# Fitting a nanobody to a STAS domain

This site on a STAS domain-containing protein from Actinomycetes poses a mixed chemical problem. Charged, flexible arginines stand beside loops carrying leucines and exposed glycine backbone, so a binder must cover nonpolar surface without leaving polar groups buried and unpaired.

Target sequence: MTAEPMTAMLELPQLSGGRRRAAALVDAGHLPEDLSDASVTIDARQLLAGTESFADELVKILLLDRKAETLNVINVSDDFALFLEQAAKTHSVSRRLVVDRF

Starting nanobody: QVQLVESGGGLVQAGGSLRLSCAASGATSIIDQMTWFRQAPGKEREFVAAVVLEDGSATYLPSVKGRFTISRDNAKNTVYLQMSSLKPEDTAVYYCGGVTVLSDPLRGDVDYWGQGTQVTVSS

Predicted structure:
Amino acid sequence: MTAEPMTAMLELPQLSGGRRRAAALVDAGHLPEDLSDASVTIDARQLLAGTESFADELVKILLLDRKAETLNVINVSDDFALFLEQAAKTHSVSRRLVVDRF
Amino acid sequence: QVQLVESGGGLVQAGGSLRLSCAASGATSIIDQMTWFRQAPGKEREFVAAVVLEDGSATYLPSVKGRFTISRDNAKNTVYLQMSSLKPEDTAVYYCGGVTVLSDPLRGDVDYWGQGTQVTVSS
Repeated sequence: MTAEPMTAMLELPQLSGGRRRAAALVDAGHLPEDLSDASVTIDARQLLAGTESFADELVKILLLDRKAETLNVINVSDDFALFLEQAAKTHSVSRRLVVDRF
Repeated sequence: QVQLVESGGGLVQAGGSLRLSCAASGATSIIDQMTWFRQAPGKEREFVAAVVLEDGSATYLPSVKGRFTISRDNAKNTVYLQMSSLKPEDTAVYYCGGVTVLSDPLRGDVDYWGQGTQVTVSS
């Protein structure tokens, strides 16, 4: 058996807005500062309202700053998925973002 | 310690407009978002709108979307709720709320409340 990549899970709050809240979410998940050998999965099942700035900061922190191999966002609405995809394009990390809409 | 003071409530006829204000004072730097909730007699307090103070992004209760606008003036530590096309069912006490980054206001987690301002919409 080959070693499996490390996987981390976070769940979005019902109101996911603003960059400070995105940073607080990641800090509360107790994730390693270096995620280069890891895949991060975010469950958006509880999300009722999300903002562009929250999505951008989440992508920046996880894919750019902490260098996760993949960011997977599941149970996500069309609106928030578009925000995530726009953020990944802006940061040139689209190939490392996977969104699984409802 | 954060203090929130609402103003601008009153009596208005259906179809009319009101502008509510909420002035924040004290240790306001810990506030990430400002919110409006409302409570009609015999009902639970319900979320109306929120604004992210850093960028002005807003979230609304579906039944008020398009009629109400939340905005902020960070220089004055003040948020506003512009209410238009008011209906009798908008009658309630409106509460300003302050939310830190660890609280989820849609789950009812609000860290600071104002005392409320009455809005009455007559038919």

All structures and binding outcomes here are a computer model's predictions, not measurements. Numbering runs sequentially along each chain, without an antibody scheme. Each round alters the working design, the best nanobody so far, and is compared with it.

## The target's loop and helix from Pro13 to Arg21

Round 1 puts tyrosine in place of Glu54 in CDR2 and glycine in place of Arg107 in CDR3. The glutamate lies against target Arg19 and hydrogen-bonds to its backbone, while the arginine rests on target Gln14. The pair is predicted to diminish binding and is dropped. Both new residues only graze the target and the nanobody shifts, so lost contacts probably explain the cost.

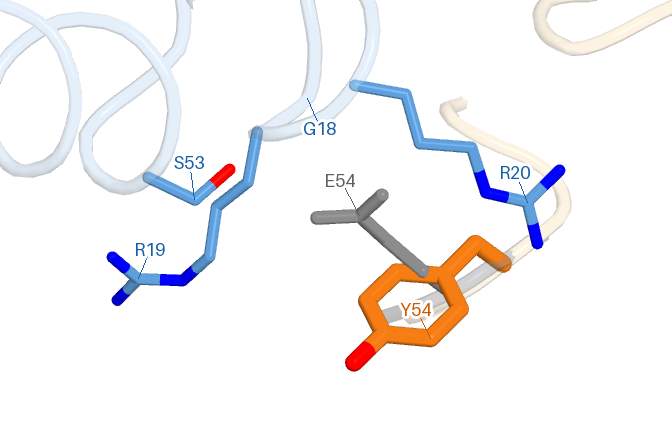
Tyrosine (orange) in place of Glu54 (gray), with target Gly18, Arg19, Arg20 and Ser53 in blue. Each close-up shows one of several predicted models, with close polar atoms joined by dashes; the description keeps to bonds found in a majority of the models.

Round 2 tries threonine in place of Ser103, a CDR3 residue whose backbone hydrogen-bonds to target Arg21. The predicted effect is positive, and threonine is kept. The same bond persists, leaving the gain unexplained by contacts.

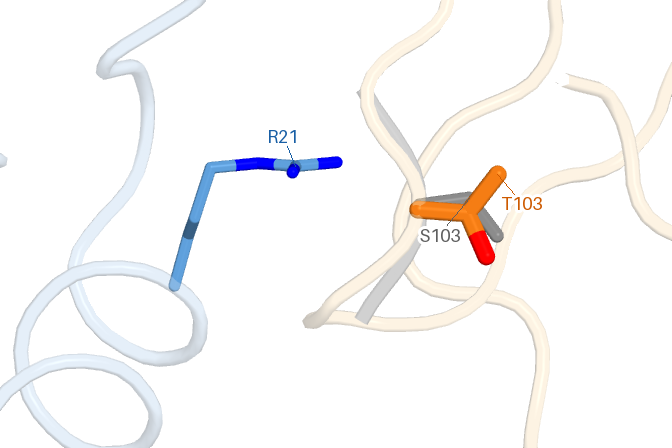
Threonine in place of Ser103, with target Arg21.

Round 3 brings leucine in place of Gln33, leucine in place of Val99 and threonine in place of Arg107. The CDR1 glutamine hydrogen-bonds to the backbone of target Gly17, the valine brushes target Arg21, and the arginine meets target Gln14. These substitutions are predicted to boost binding, and all enter the working design. In a shifted pose, both leucines cover target Leu15, joined by framework Phe37 and Phe47. Leu33 also meets target Gly17 and Leu99 target Arg21, while Thr107 makes little contact. Burying target Leu15 plausibly drives the gain, though no single substitution can be credited.

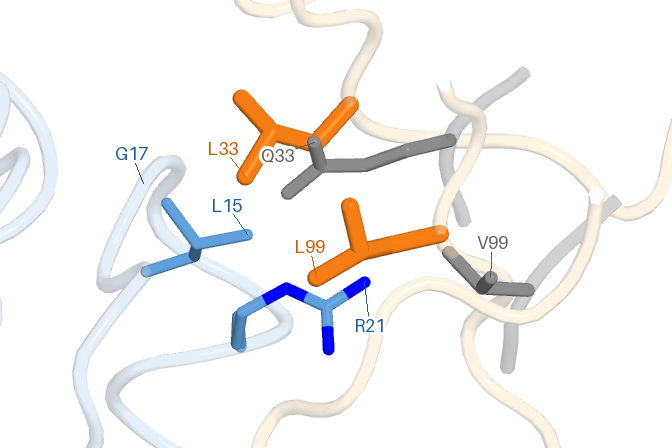
Leucines in place of Gln33 and Val99, with target Leu15, Gly17 and Arg21.

Round 4 sets proline in place of Leu33, which touches target Leu15 and Gly17. The predicted effect is strongly negative, so leucine stays. Proline keeps only the glycine contact, and binder Asp32 loses its salt bridge to target Arg21. The ring is probably too short and may distort CDR1.

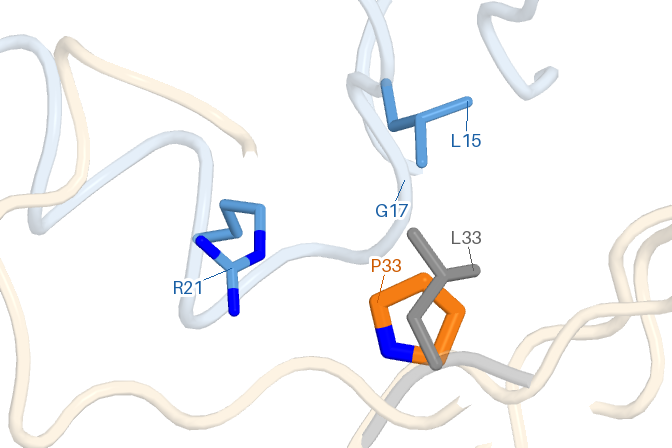
Proline in place of Leu33, with target Leu15, Gly17 and Arg21.

## CDR2 and the target's arginines

Round 5 combines methionine in place of Val52, glutamine in place of Leu99 and glutamate in place of Val101. On the target, the old residues respectively cover Gly17, Gly18 and Thr51; Leu15 and Arg21; and Arg20. The set is predicted to diminish binding sharply and is discarded. Glu101 gains a salt bridge to target Arg20, but binder Leu33 loses its packing and Asp55 its hydrogen bond to target Ser53, losses that apparently weigh more.

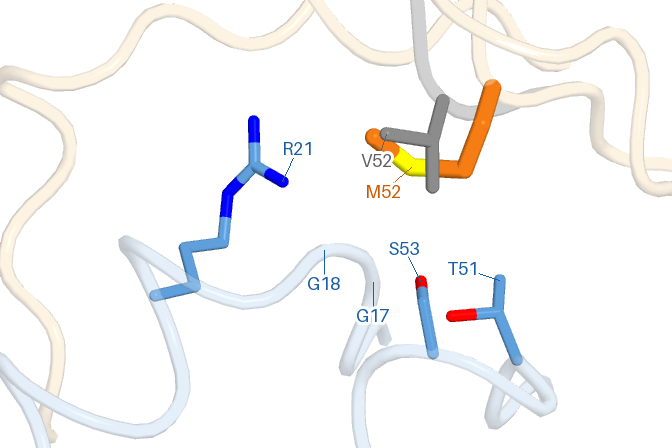
Methionine in place of Val52, with target Gly17, Gly18, Arg21, Thr51 and Ser53.

Round 6 tests asparagine in place of Thr100, whose backbone hydrogen-bonds to target Arg21. The predicted effect is about neutral, and threonine remains. The bond survives, presumably because it does not use the side chain.

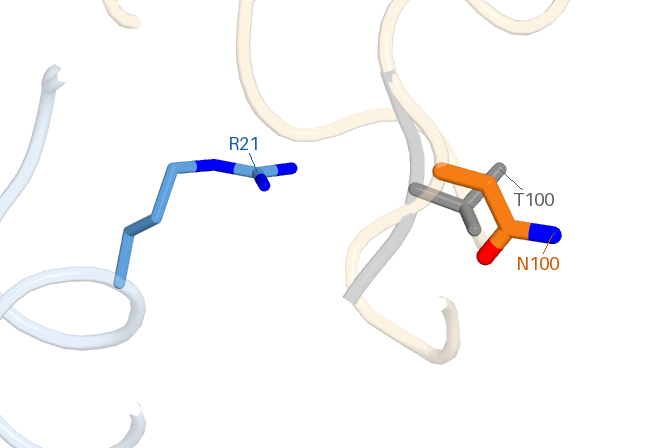
Asparagine in place of Thr100, with target Arg21.

In round 7, glutamine stands in place of Val101, which leans on target Arg20. Predicted binding hardly changes, so valine stays. Glutamine keeps the contact and adds a hydrogen bond, which may merely replace bonds to water.

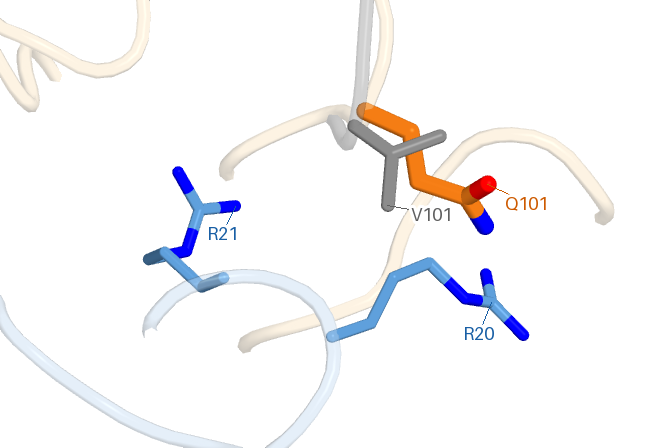
Glutamine in place of Val101, with target Arg20 and Arg21.

Round 8 introduces methionine in place of Asp55, leucine in place of Ser57 and valine in place of Gly108. The aspartate hydrogen-bonds to target Ser53, while the others only skim the target. The predicted effect is strongly negative, and none is kept. The nanobody moves: Leu57 reaches target Asp79, Met55 finds no stable partner, and binder Val52 leaves the target glycines. This CDR2 turn may need small polar residues, though Val108 could share the blame.

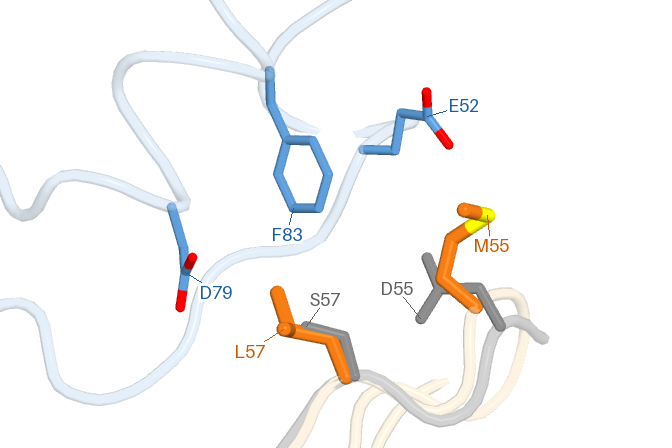
Leucine in place of Ser57 and methionine in place of Asp55, with target Glu52, Asp79 and Phe83 and the old binder overlaid on the new pose.

Round 9 puts tyrosine in place of Glu54, aspartate in place of Val101 and phenylalanine in place of Thr107. Glu54 now grazes target Arg20, Val101 rests on it, and Thr107 brushes target Pro13 and Gln14. Together they are predicted to diminish binding greatly and are dropped. Tyr54 hydrogen-bonds to target backbone and Asp101 forms a salt bridge with target Arg20, but binder Leu33 leaves target Leu15. Again, polar gains seem not to repay lost packing.

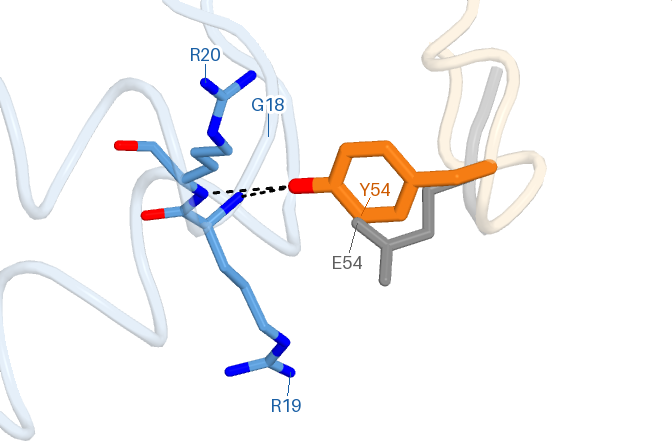
Tyrosine in place of Glu54, with target Gly18, Arg19 and Arg20.

Round 10 tries asparagine in place of Asp32, the CDR1 salt-bridge partner of target Arg21. Predicted binding is about the same, and aspartate is retained. Asparagine hydrogen-bonds to that arginine, suggesting that a neutral polar partner suffices.

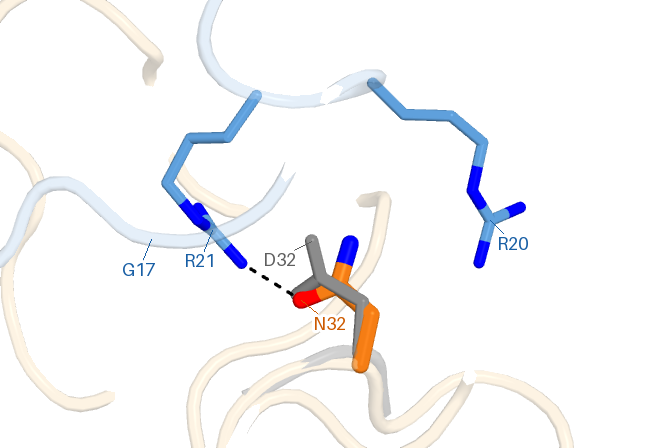
Asparagine in place of Asp32, with target Gly17, Arg20 and Arg21.

## Target Leu15 and the neighboring helix

Round 11 brings isoleucine in place of Thr35, phenylalanine in place of Pro105 and isoleucine in place of Val110. The proline sits on target Ala24 and Ala28, and the others lightly touch target Leu15. The predicted effect is strongly negative, so the working design stands. Phe105 spreads onto target Pro13 and Leu25, and both isoleucines reach target Leu15, which loses binder Leu33 and Phe47. Extra bulk may crowd out better-fitting partners.

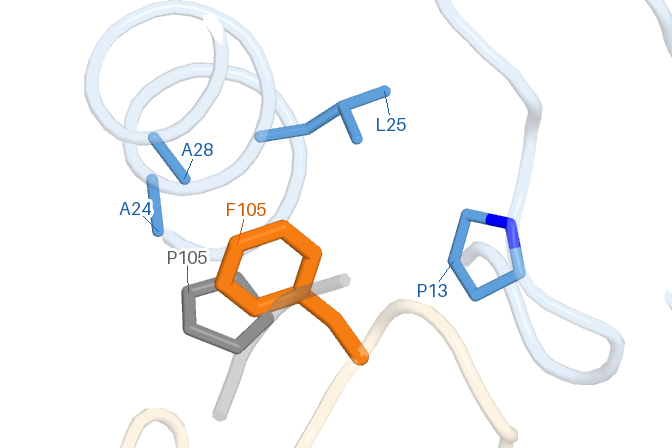
Phenylalanine in place of Pro105, with target Pro13, Ala24, Leu25 and Ala28.

Round 12 uses glycine in place of Ser57, isoleucine in place of Thr100 and glycine in place of Pro105. The serine skims target Thr51 through Ser53, the threonine's backbone bonds to target Arg21, and the proline covers the helix alanines. The predicted effect is roughly neutral, and nothing carries forward. The bond and the proline's contacts vanish, but binder Leu106 moves from target Ala28 to Arg21 and Leu25, perhaps compensating.

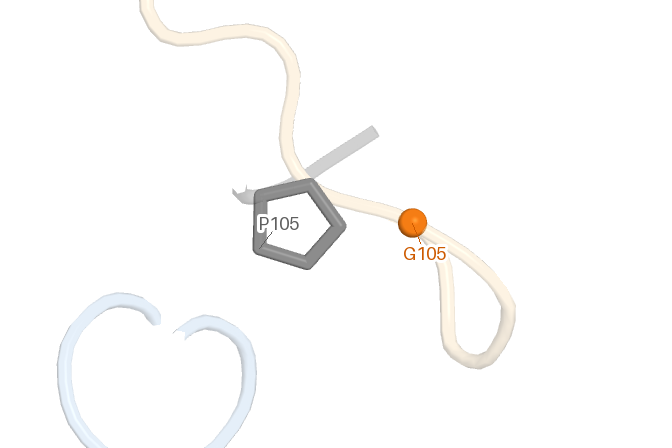
Glycine in place of Pro105, with the old binder overlaid on the new pose and no target residue near enough to draw.

Round 13 pairs alanine in place of Leu33 with valine in place of Leu106. The first leucine covers target Leu15 and Gly17, the second target Ala28. The pair is predicted to diminish binding severely and is rejected. Ala33 holds no lasting contact and Val106 only grazes target Leu25, so both are probably too short.

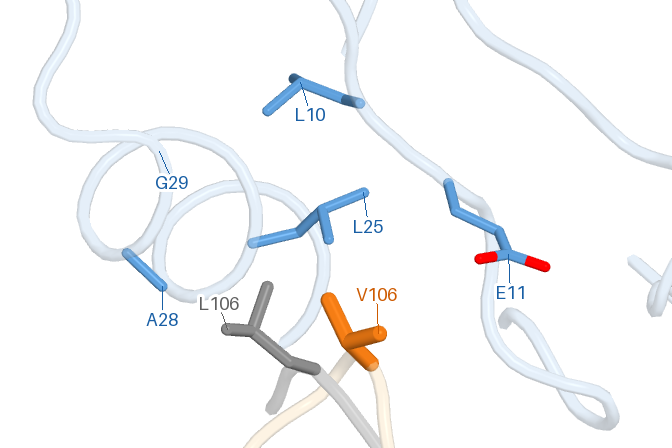
Valine in place of Leu106, with target Leu10, Glu11, Leu25, Ala28 and Gly29.

## The CDR2 and CDR3 flanks

Round 14 tests isoleucine in place of Val52, which nestles against target Gly17, Gly18 and Thr51. The predicted effect is strongly negative, and valine stays. Isoleucine keeps those neighbors, but binder Leu33, Phe47 and Asp55 lose target Leu15, Leu48 and Ser53, respectively. One extra carbon against unyielding backbone may wedge the surfaces apart.

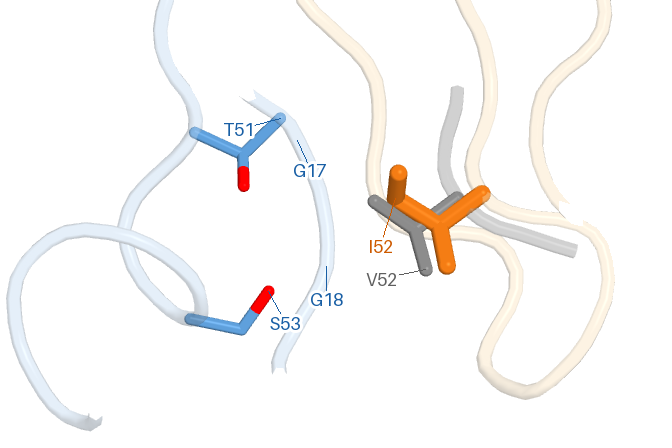
Isoleucine in place of Val52, with target Gly17, Gly18, Thr51 and Ser53.

Round 15 sets tyrosine in place of Leu102 and serine in place of Thr103, two CDR3 residues currently without stable target contacts. The pair is predicted to boost binding and joins the working design. Ser103 hydrogen-bonds to target Arg21, and binder Ser57 gains bonds to the backbone of target Glu52 and Ser53. These bonds may explain the gain, though Tyr102, which has no steady partner, could contribute by shaping the loop.

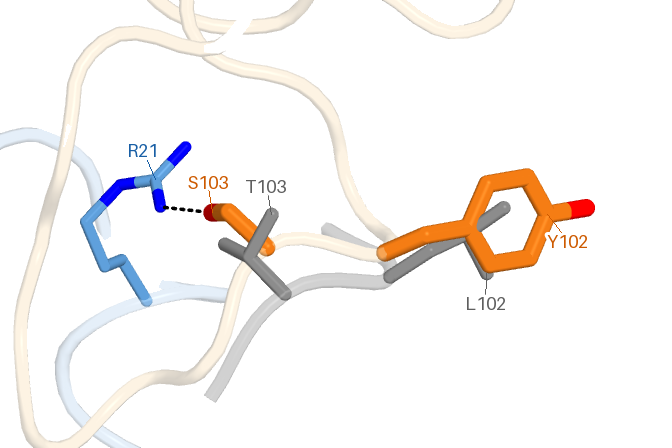
Serine in place of Thr103 and tyrosine in place of Leu102, with target Arg21.

Round 16 combines tyrosine in place of Leu99, threonine in place of Ser103 and alanine in place of Pro105. The leucine covers target Leu15 and Arg21, the serine bonds to that arginine, and the proline meets target Ala24. With a strongly negative predicted effect, the set is dropped. Tyr99 and Ala105 keep the old partners, but Thr103 loses the bond and CDR2 loses bonds too. Since threonine helps in round 2, either its value depends on context or the accompanying substitutions carry the cost.

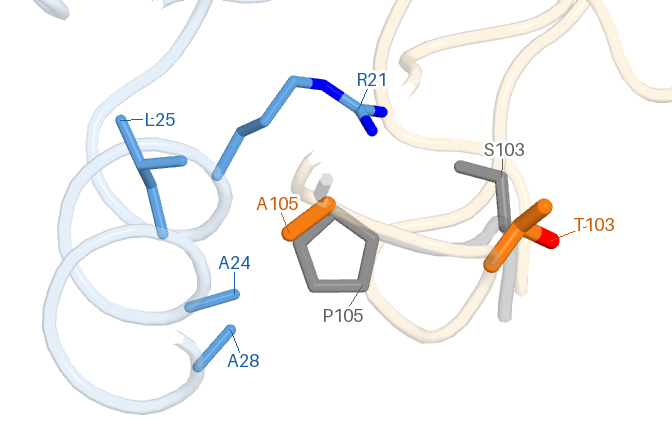
Alanine in place of Pro105 and threonine in place of Ser103, with target Arg21, Ala24, Leu25 and Ala28.

Round 17 repeats alanine in place of Leu33 and valine in place of Leu106 on the newer working design, where the leucines still cover target Leu15, Gly17 and Ala28. Again the pair is predicted to diminish binding greatly and is rejected. The nanobody docks differently, with Ala33 brushing target Arg21 and Val106 on target Gln14, suggesting that one or both leucines anchor the pose.

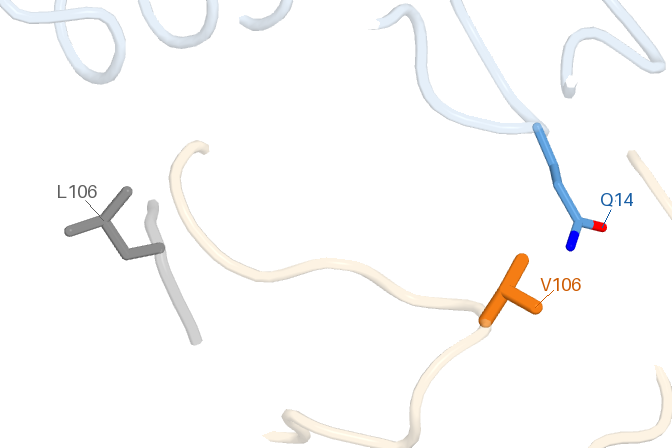
Valine in place of Leu106, with target Gln14 and the old binder overlaid on the new pose.

Round 18 puts valine in place of Thr59, which lies along target Ala49, Gly50 and Thr51 and hydrogen-bonds to the glycine's backbone. The predicted effect is negative, so threonine remains. Valine has a similar shape but no hydroxyl, and the bond disappears along with those from binder Asp55 and Ser57. The hydroxyl probably helps align CDR2.

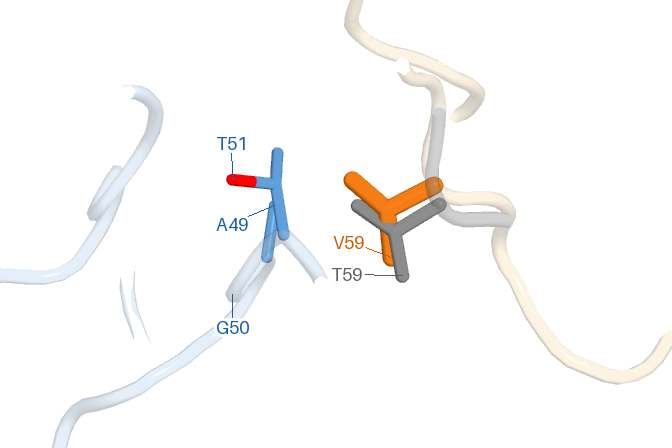
Valine in place of Thr59, with target Ala49, Gly50 and Thr51.

## The whole interface

The best design comes from round 15 and is predicted to bind far better than the start. It differs by Leu33, Leu99, Tyr102 and Thr107, with position 103 back at serine.

Final nanobody: QVQLVESGGGLVQAGGSLRLSCAASGATSIIDLMTWFRQAPGKEREFVAAVVLEDGSATYLPSVKGRFTISRDNAKNTVYLQMSSLKPEDTAVYYCGGLTVYSDPLTGDVDYWGQGTQVTVSS

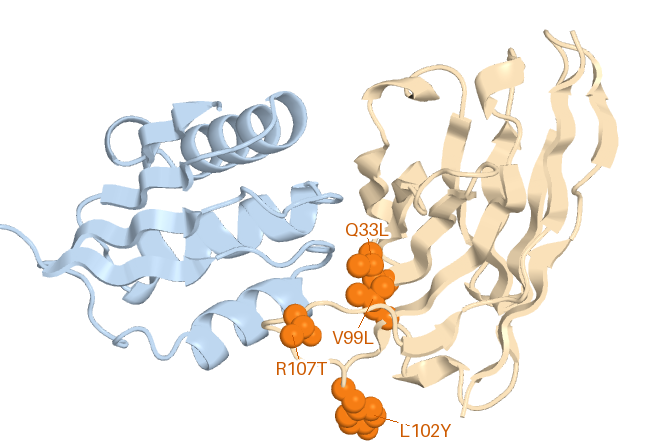
The final complex, with the target pale blue, the binder pale orange and side chains that differ from the start as orange spheres.

The predictions favor a fitted nonpolar cover for target Leu15, built from binder Leu33, Leu99, Phe37 and Phe47. Every round that breaks Leu33's contact with that residue has a strongly negative predicted effect. In CDR2 they favor compact Val52 against the target glycines and small hydrogen-bonding side chains, especially Thr59 and probably Asp55.

Target Arg21 appears to suit a polar partner at binder position 32, charged or neutral, with Ser103 alongside in the final pose. Binder Pro105 and Leu106 supply nonpolar contact with the helix, while positions 100 and 101 tolerate some neutral substitutions. The predictions argue against shortening Leu33, enlarging Val52, crowding the nonpolar cluster, or trading its packing for a salt bridge to target Arg20.